# Fitting a minibinder to an XRE family transcriptional regulator

The binder covers a mostly helical surface of its target, a bacterial XRE family transcriptional regulator. A strip of alanines and larger nonpolar side chains runs along this surface, bordered by charged residues, chiefly arginines.

Target sequence: MGSAISSVTFRRAAENLRVRAMLMAAVVKYIRQEEMTQAEAALKLGVSQPRISDLMRGKIDVFSVDTLIAMLARAGLKVKIQITKTKVPRIPCGTFSLPRCDFLPLDGGGQVQYH

Starting binder, 75 residues in three helices: NEDEEDEEIIDFVESMMEILEIFMENGLFSEEQAISFLELVIKLILKFFGNNPRAKRLIKKLIKRFKRLLRRRKQ

Structure prediction before any mutation:
């Protein structure tokens, strides 16, 4: 019965790791899509350049969820959270408020105009 | 309860491998990032279950599965 407490603590740590991995991948994707140098990314995301090097090398254990969210906010990216009871991990397509990405340039969103 | 611990470790390993495979296939993780992620998965298992001999066997299976994934990507 003592292992029940260890199991709950493990599950908490496991979910934290899962969330950090997803957030970190999103930050890395942003840096690559913007084709930033590490110095440019450090300035944009509000962290030191050695921290960006750690990020690009996948050193997840030096980052907290709070830090990763702050970096995404500086990039202008919104985080959507989906909570499920399934064991299958979910990686949602599209993190914006718009529905799907194969629509015409004008859609039923109405008030948002671009191009 | 050992059966519950084994199920938690197995569920964690399967979830992490699914995430890793998806991220690598969609270009979200480089090979270096995948290795770093795997190291953290192993560290976490050992931190909570380091004295569990089944956990060490599951880690060996995890590493073997990861090496297989890397070989497939280098084809």
């Amino acid at each position: 019965m003592g292992s029940a407490i260890s199991s709950v603590t493990f599950r908490r740590a496991a979910e934290n790791l899962r969330v950090r991995a997803m957030l970190m991948a999103a930050v890395v994707k942003y840096i690559r899509q913007e084709e930033m140098t590490q110095a440019e990314a450090a300035l944009k995301l509000g962290v030191s350049q050695p921290r960006i090097s750690d990020l690009m090398r996948g050193k997840i254990d030096v980052f907290s969820v709070d830090t990763l969210i702050a970096m995404l906010a500086r990039a202008g990216l919104k985080v959507k959270i989906q909570i499920t009871k399934t064991k299958v991990p979910r990686i949602p397509c599209g993190t914006f408020s718009l529905p799907r990405c194969d629509f015409l340039p004008l859609d039923g969103g109405g008030q948002v105009q671009y191009h | 309860n050992e059966d519950e611990e084994d199920e938690e470790i197995i569920d964690f390993v399967e979830s992490m491998m699914e995430i890793l495979e998806i991220f690598m296939e969609n270009g979200l993780f480089s090979e270096e990032q995948a290795i770093s992620f795997l190291e953290l998965v192993i560290k976490l298992i050992l931190k909570f279950f380091g004295n569990n001999p089944r956990a060490k066997r599951l880690i060996k299976k995890l590493i073997k599965r990861f090496k297989r994934l890397l070989r497939r990507r280098k084809q």

All structures and binding effects here are computed estimates, untested by experiment. Each round makes substitutions in the binder, starting from the best design so far and judged against it.

## Round 1: E8A, S15Q, F49W

Binder E8 forms a salt bridge with target R11, S15 hydrogen-bonds to target R18, and both E8 and F49 touch target F10. Are these substitutions good or bad news for binding?

Prediction: Very bad news, so the starting design stays. No reliable bound structure emerges. Losing the salt bridge or crowding target F10 with tryptophan may contribute.

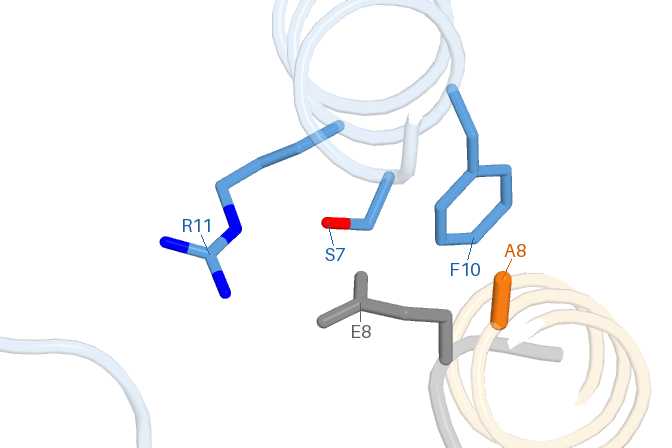
E8A near target S7, F10 and R11, with the old side chain gray, the new one orange and target residues blue. Throughout, dashed lines are the polar contacts of just the one model drawn; only those that persist from model to model count as bonds in the text.

## Round 2: F12L, F23Y, F48M

Binder F12 rests on target F10 and A14, F23 on target M22 and A25, and F48 on target T9, F10 and A13. Does replacing them weaken or strengthen binding?

Prediction: It weakens greatly, and the variant is dropped. Its placement is uncertain, perhaps because three aromatic contacts change at once.

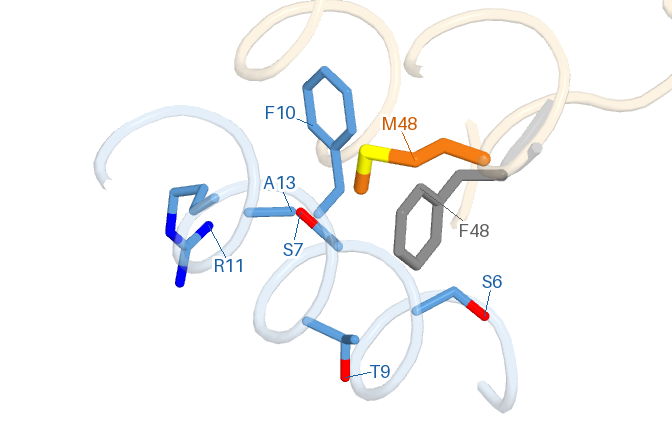
F48M near target T9, F10 and A13, with the variant overlaid on the earlier pose.

## Round 3: E5S, E8K, E39W

Binder E5 grazes target S3, E8 meets target F10 and R11, and E39 has no lasting contact. Is this variant an improvement or a regression?

Prediction: A regression, and it is not kept. The docking is unreliable, though lysine at position 8 would plausibly repel target R11.

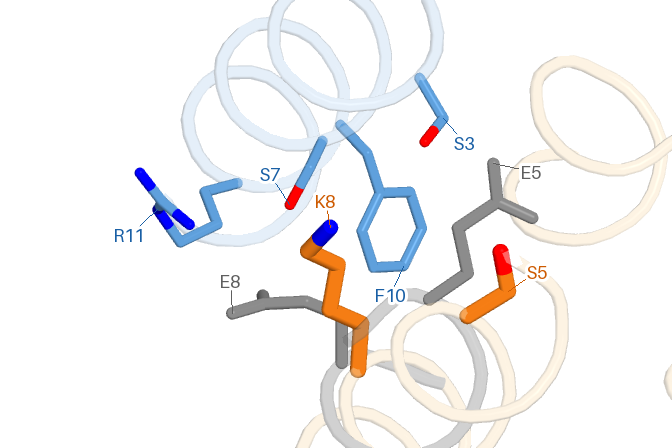
E8K and E5S overlaid on the earlier pose, near target S3, F10 and R11.

## Round 4: L28I, S36R, L40A

Binder loop residue L28 touches target K29. In helix 2, S36 hydrogen-bonds to the backbone of target R57 and touches G58, while L40 meets target L17, I60 and D61. How does binding shift, if at all?

Prediction: Sharply upward, and all three carry forward. I28 contacts target A25, and its backbone hydrogen-bonds to target R32. Binder Q33 gains a hydrogen bond to the backbone of target M56. A40 only brushes its old partners, so its small size may let the helix settle better. R36 sits near the like charges of target R57 and K59 and may not be helping.

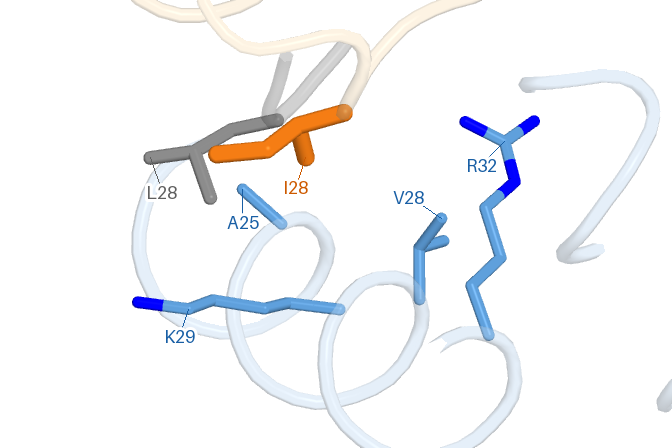
L28I beside target A25, V28, K29 and R32.

## Round 5: F37L, L44V, F48N

Consider shrinking three side chains in helix 2: F37 on target A21, L44 on target F10, A13 and A14, and F48 on target T9, F10 and A13. Does that raise, lower or preserve binding?

Prediction: It raises it, and all three are kept. L37 reaches target L17 as well as A21, V44 retains target F10 and A13, and N48 hydrogen-bonds to the backbone of target F10. Binder M16, I28 and F29 also gain contacts, suggesting a closer overall fit.

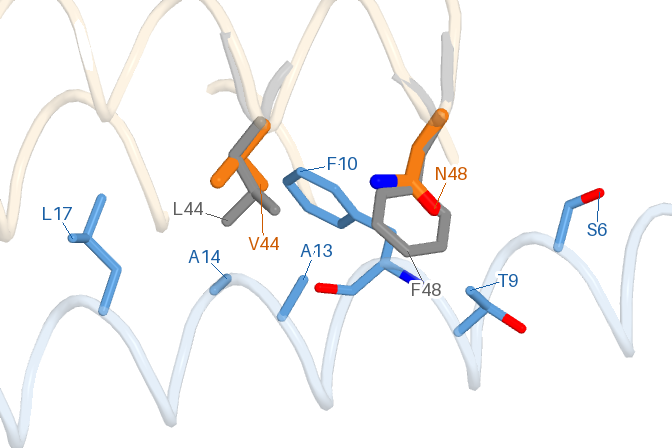
L44V and F48N near target F10 and A13, with the old binder overlaid on the new pose.

## Round 6: D3E, I19L

In helix 1, D3 has no steady partner, while I19 lies against target R18 and M22. Is binding increased, decreased or unchanged?

Prediction: Increased, and both carry forward. L19 keeps the same partners, binder F23 adds target A21, and binder G27 loses a backbone hydrogen bond to target R32. Leucine's shape may fit better, but the contacts offer no clear explanation.

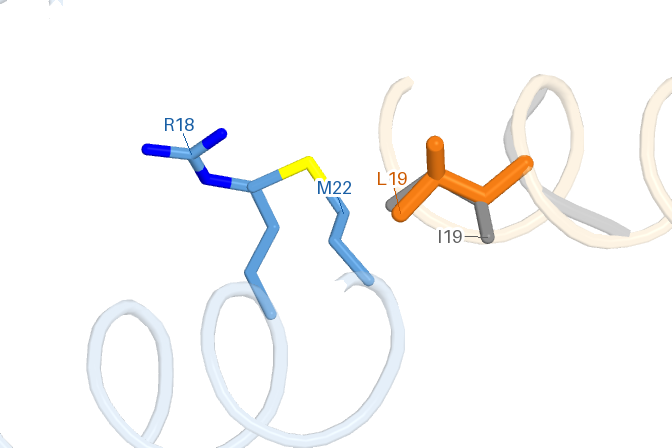
I19L against target R18 and M22.

## Round 7: M17L, F49Y, L70I

Binder M17 and L70 make no regular target contact, and F49 touches target F10. Is this set good or bad news for binding?

Prediction: Neutral news, and it is not adopted. Y49 still touches target F10, probably because the aromatic ring is preserved.

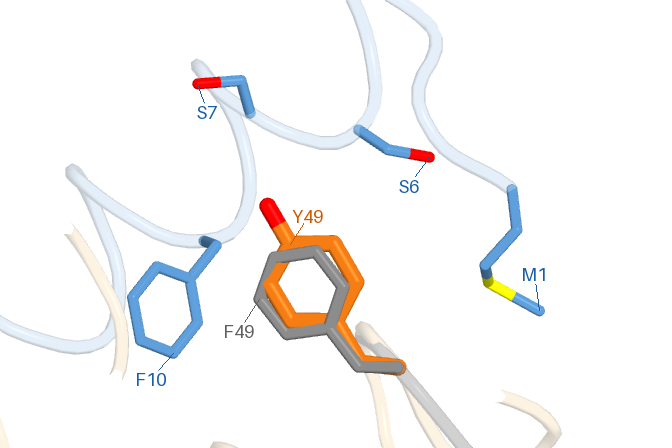
F49Y near target S6, S7 and F10.

## Round 8: L19Q, F29N, V44E

Binder L19 covers target R18 and M22, F29 covers target M24 and A25, and V44 covers target F10 and A13. Do polar replacements weaken or strengthen binding?

Prediction: They weaken it severely and are discarded. The binder shifts, and N29 leaves its partners to graze target M56. Q19 and E44 keep their neighbors, likely paying a price for burying polar groups against nonpolar ones.

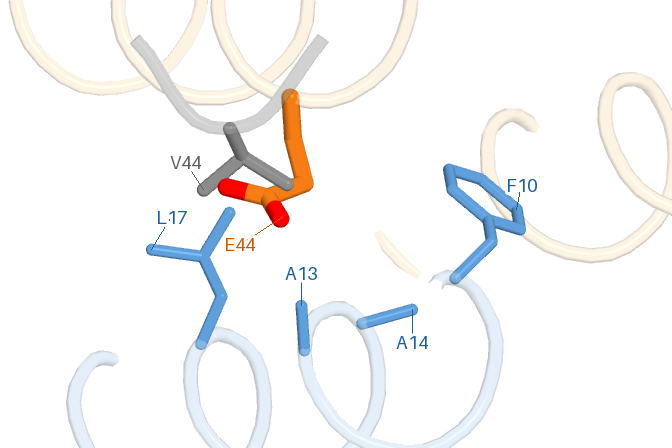
V44E beside target F10, A13, A14 and L17.

## Round 9: E2S, I22G

Neither E2 nor I22, both in helix 1, consistently touches the target. Is this variant an improvement or a regression?

Prediction: Neither; it performs on par, and the best design so far stands. Both positions remain off the interface, which may explain the tolerance. Binder S15 gains a hydrogen bond to target R18.

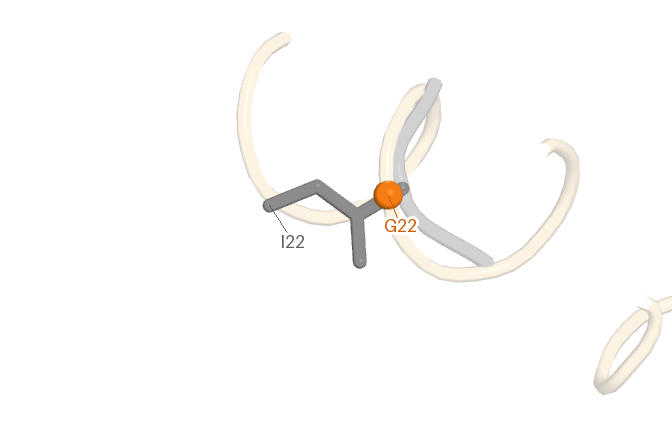
I22G, with no target residue close enough to draw.

## Round 10: F12Y, R36Q, L37R

Binder F12 meets target F10 and A14, R36 lies on target G58 near R57, and L37 meets target L17 and A21. Which way does binding shift, if any?

Prediction: Steeply downward, and the set is rejected. No dependable pose is found. Placing arginine's charge on the nonpolar strip is a plausible cause, though it is not tested alone.

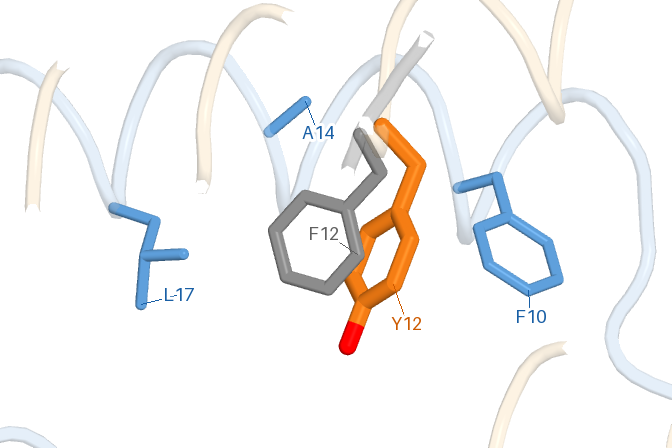
F12Y near target F10, A14 and L17.

## Round 11: F12W, L19V, F49W

Consider replacing F12 and F49, which both touch target F10, along with L19, which rests on target R18 and M22. Does that raise, lower or preserve binding?

Prediction: It lowers it greatly, so none is kept. The binder moves: W12 adds target L17, W49 trades target F10 for I5, and V19 loses steady contact. The larger rings may displace the binder, and valine may be too short.

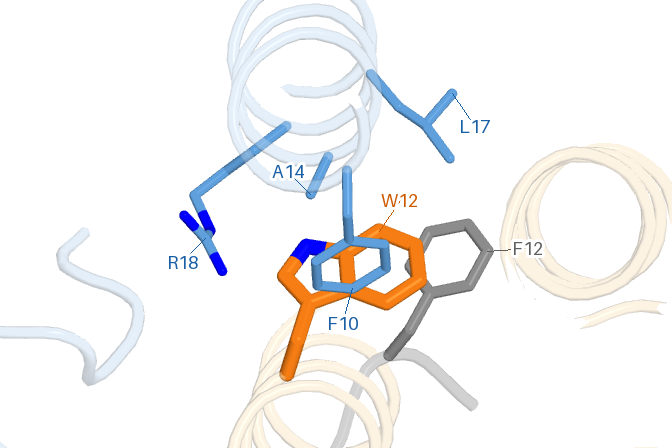
F12W among target F10, A14, L17 and R18.

## Round 12: E5M, E32F, Q33E

Binder E5 has no stable contact, E32 forms a salt bridge with target R57, and Q33 hydrogen-bonds to target R32 and the backbone of L55 and M56. Is binding increased, decreased or unchanged?

Prediction: Greatly decreased, and the variant is dropped. F32 touches target R57 without pairing charges. E33 gains a salt bridge to target R32 but loses the backbone bonds, probably because glutamate lacks glutamine's hydrogen-bond donor.

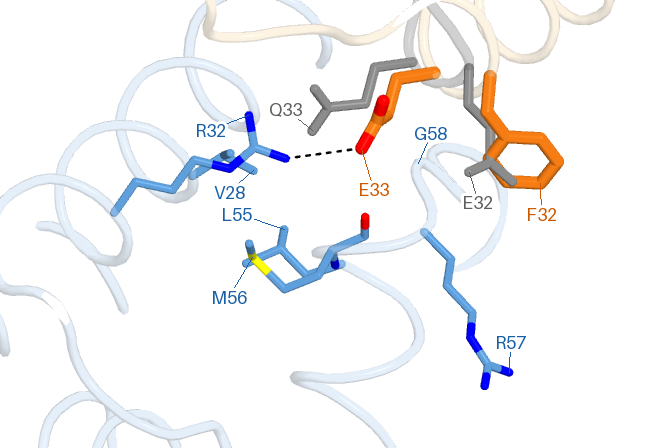
Q33E and E32F near target R32, L55, M56 and R57.

## Round 13: E32W, L37M

Binder E32 pairs with target R57, and L37 sits on target L17 and A21. Is replacing them good or bad news?

Prediction: Bad news; binding suffers, and neither is retained. W32 only skims target R57, M37 exchanges target L17 for I60, and binder Q33 loses its bond to target L55. The missing salt bridge likely contributes.

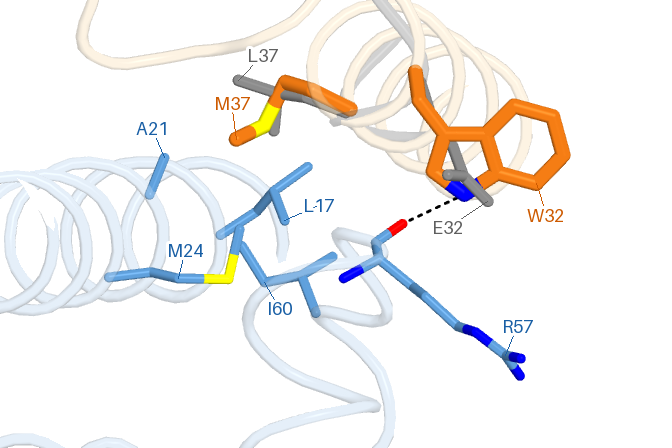
L37M and E32W near target L17, A21, R57 and I60.

## Round 14: V41T, F49Y, P53I

Binder V41 brushes target L17, F49 contacts target F10, and P53 in helix 3 has no steady partner. Do these substitutions weaken or strengthen binding?

Prediction: Neither; it holds steady, and they are not carried forward. T41 and Y49 keep the same contacts, presumably because their shapes change little. Binder I9 also reaches target F10.

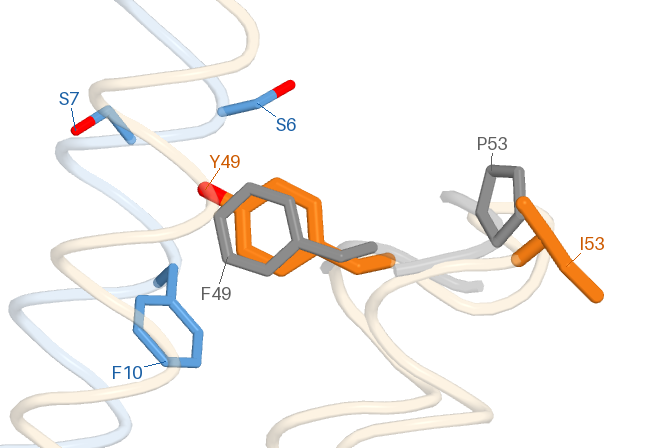
F49Y and P53I with target S6, S7 and F10.

## Round 15: E8Y, F29L

Binder E8 hydrogen-bonds to target S7 and pairs with R11, while F29 rests on target M24 and A25. Is this variant an improvement or a regression?

Prediction: A large regression, and it is set aside. Y8 hydrogen-bonds to target E15 but gives up both earlier polar links, and L29 swaps target M24 for V28. The new contacts apparently cannot make up for the old.

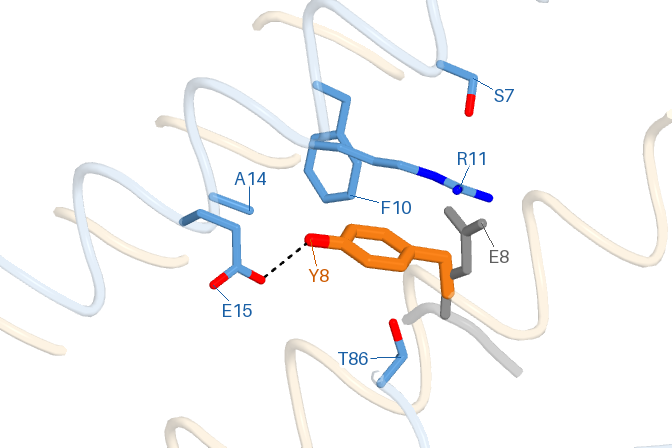
E8Y near target S7, F10, R11, E15 and T86.

## Round 16: M16E, L37M, V44I

Binder M16 touches target L17 and R18, L37 touches target L17 and A21, and V44 touches target F10 and A13. How does binding shift, if at all?

Prediction: Far downward, so the best design so far remains. E16 and M37 both lose target L17, although I44 and binder F12 pick it up. A charge beside that leucine may be costly, even with target R18 nearby.

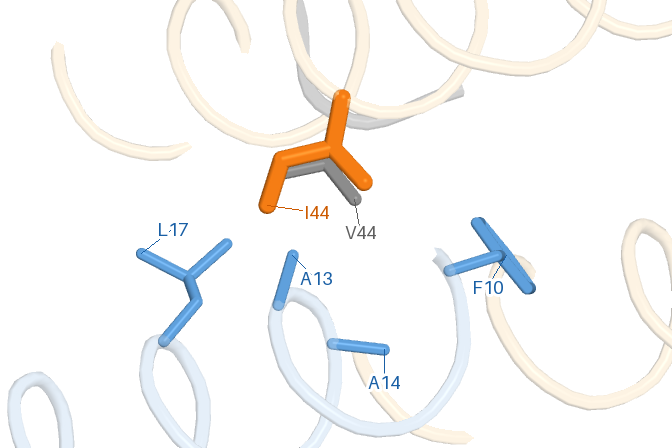
V44I beside target F10, A13, A14 and L17.

## Round 17: E8A, A40G, I45P

Consider replacing E8, bonded to target S7 and R11, A40, resting on target L17, and I45, grazing target F10. Does that raise, lower or preserve binding?

Prediction: It lowers it sharply, and the set is discarded. The binder repositions: A8 loses its polar links, G40 leaves target L17, P45 meets target F10, and binder E32 loses its salt bridge. Glycine and proline may also destabilize helix 2.

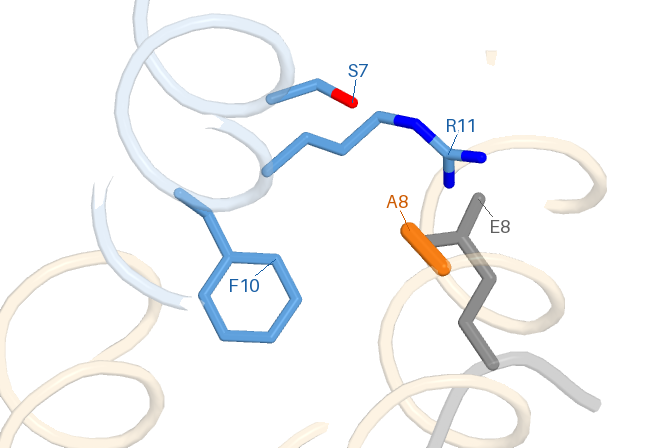
E8A beside target S7, F10 and R11.

## The resulting design

The best design overall comes from round 6. It carries D3E, I19L, L28I, S36R, F37L, L40A, L44V and F48N, and is predicted to bind far better than the start.

Final sequence: NEEEEDEEIIDFVESMMELLEIFMENGIFSEEQAIRLLEAVIKVILKNFGNNPRAKRLIKKLIKRFKRLLRRRKQ

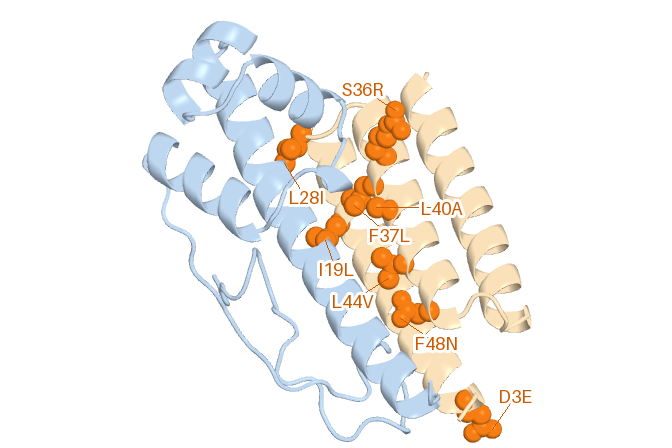
The final complex, with the target pale blue, the binder pale orange and side chains that differ from the start as orange spheres.

## What does this target want from a binder?

Because the substitutions come in groups, preferences at single positions are inferences. Along the target strip from F10 to A25, the predictions favor nonpolar binder side chains: phenylalanine at 12, 23 and 29, methionine at 16, leucine at 19 and 37, and isoleucine at 28. Helix 2 fares better with the smaller A40, V44 and N48, and position 49 accepts phenylalanine or tyrosine.

At the edges, they favor keeping binder E8, E32 and K43 opposite target R11, R57 and D61, respectively, and binder Q33 hydrogen-bonded to the target backbone at L55 and M56.

They disfavor removing the acids at binder positions 8 and 32, putting polar or charged groups at 16, 19, 29, 37 or 44, enlarging 12 or 49 to tryptophan, and introducing glycine or proline into helix 2.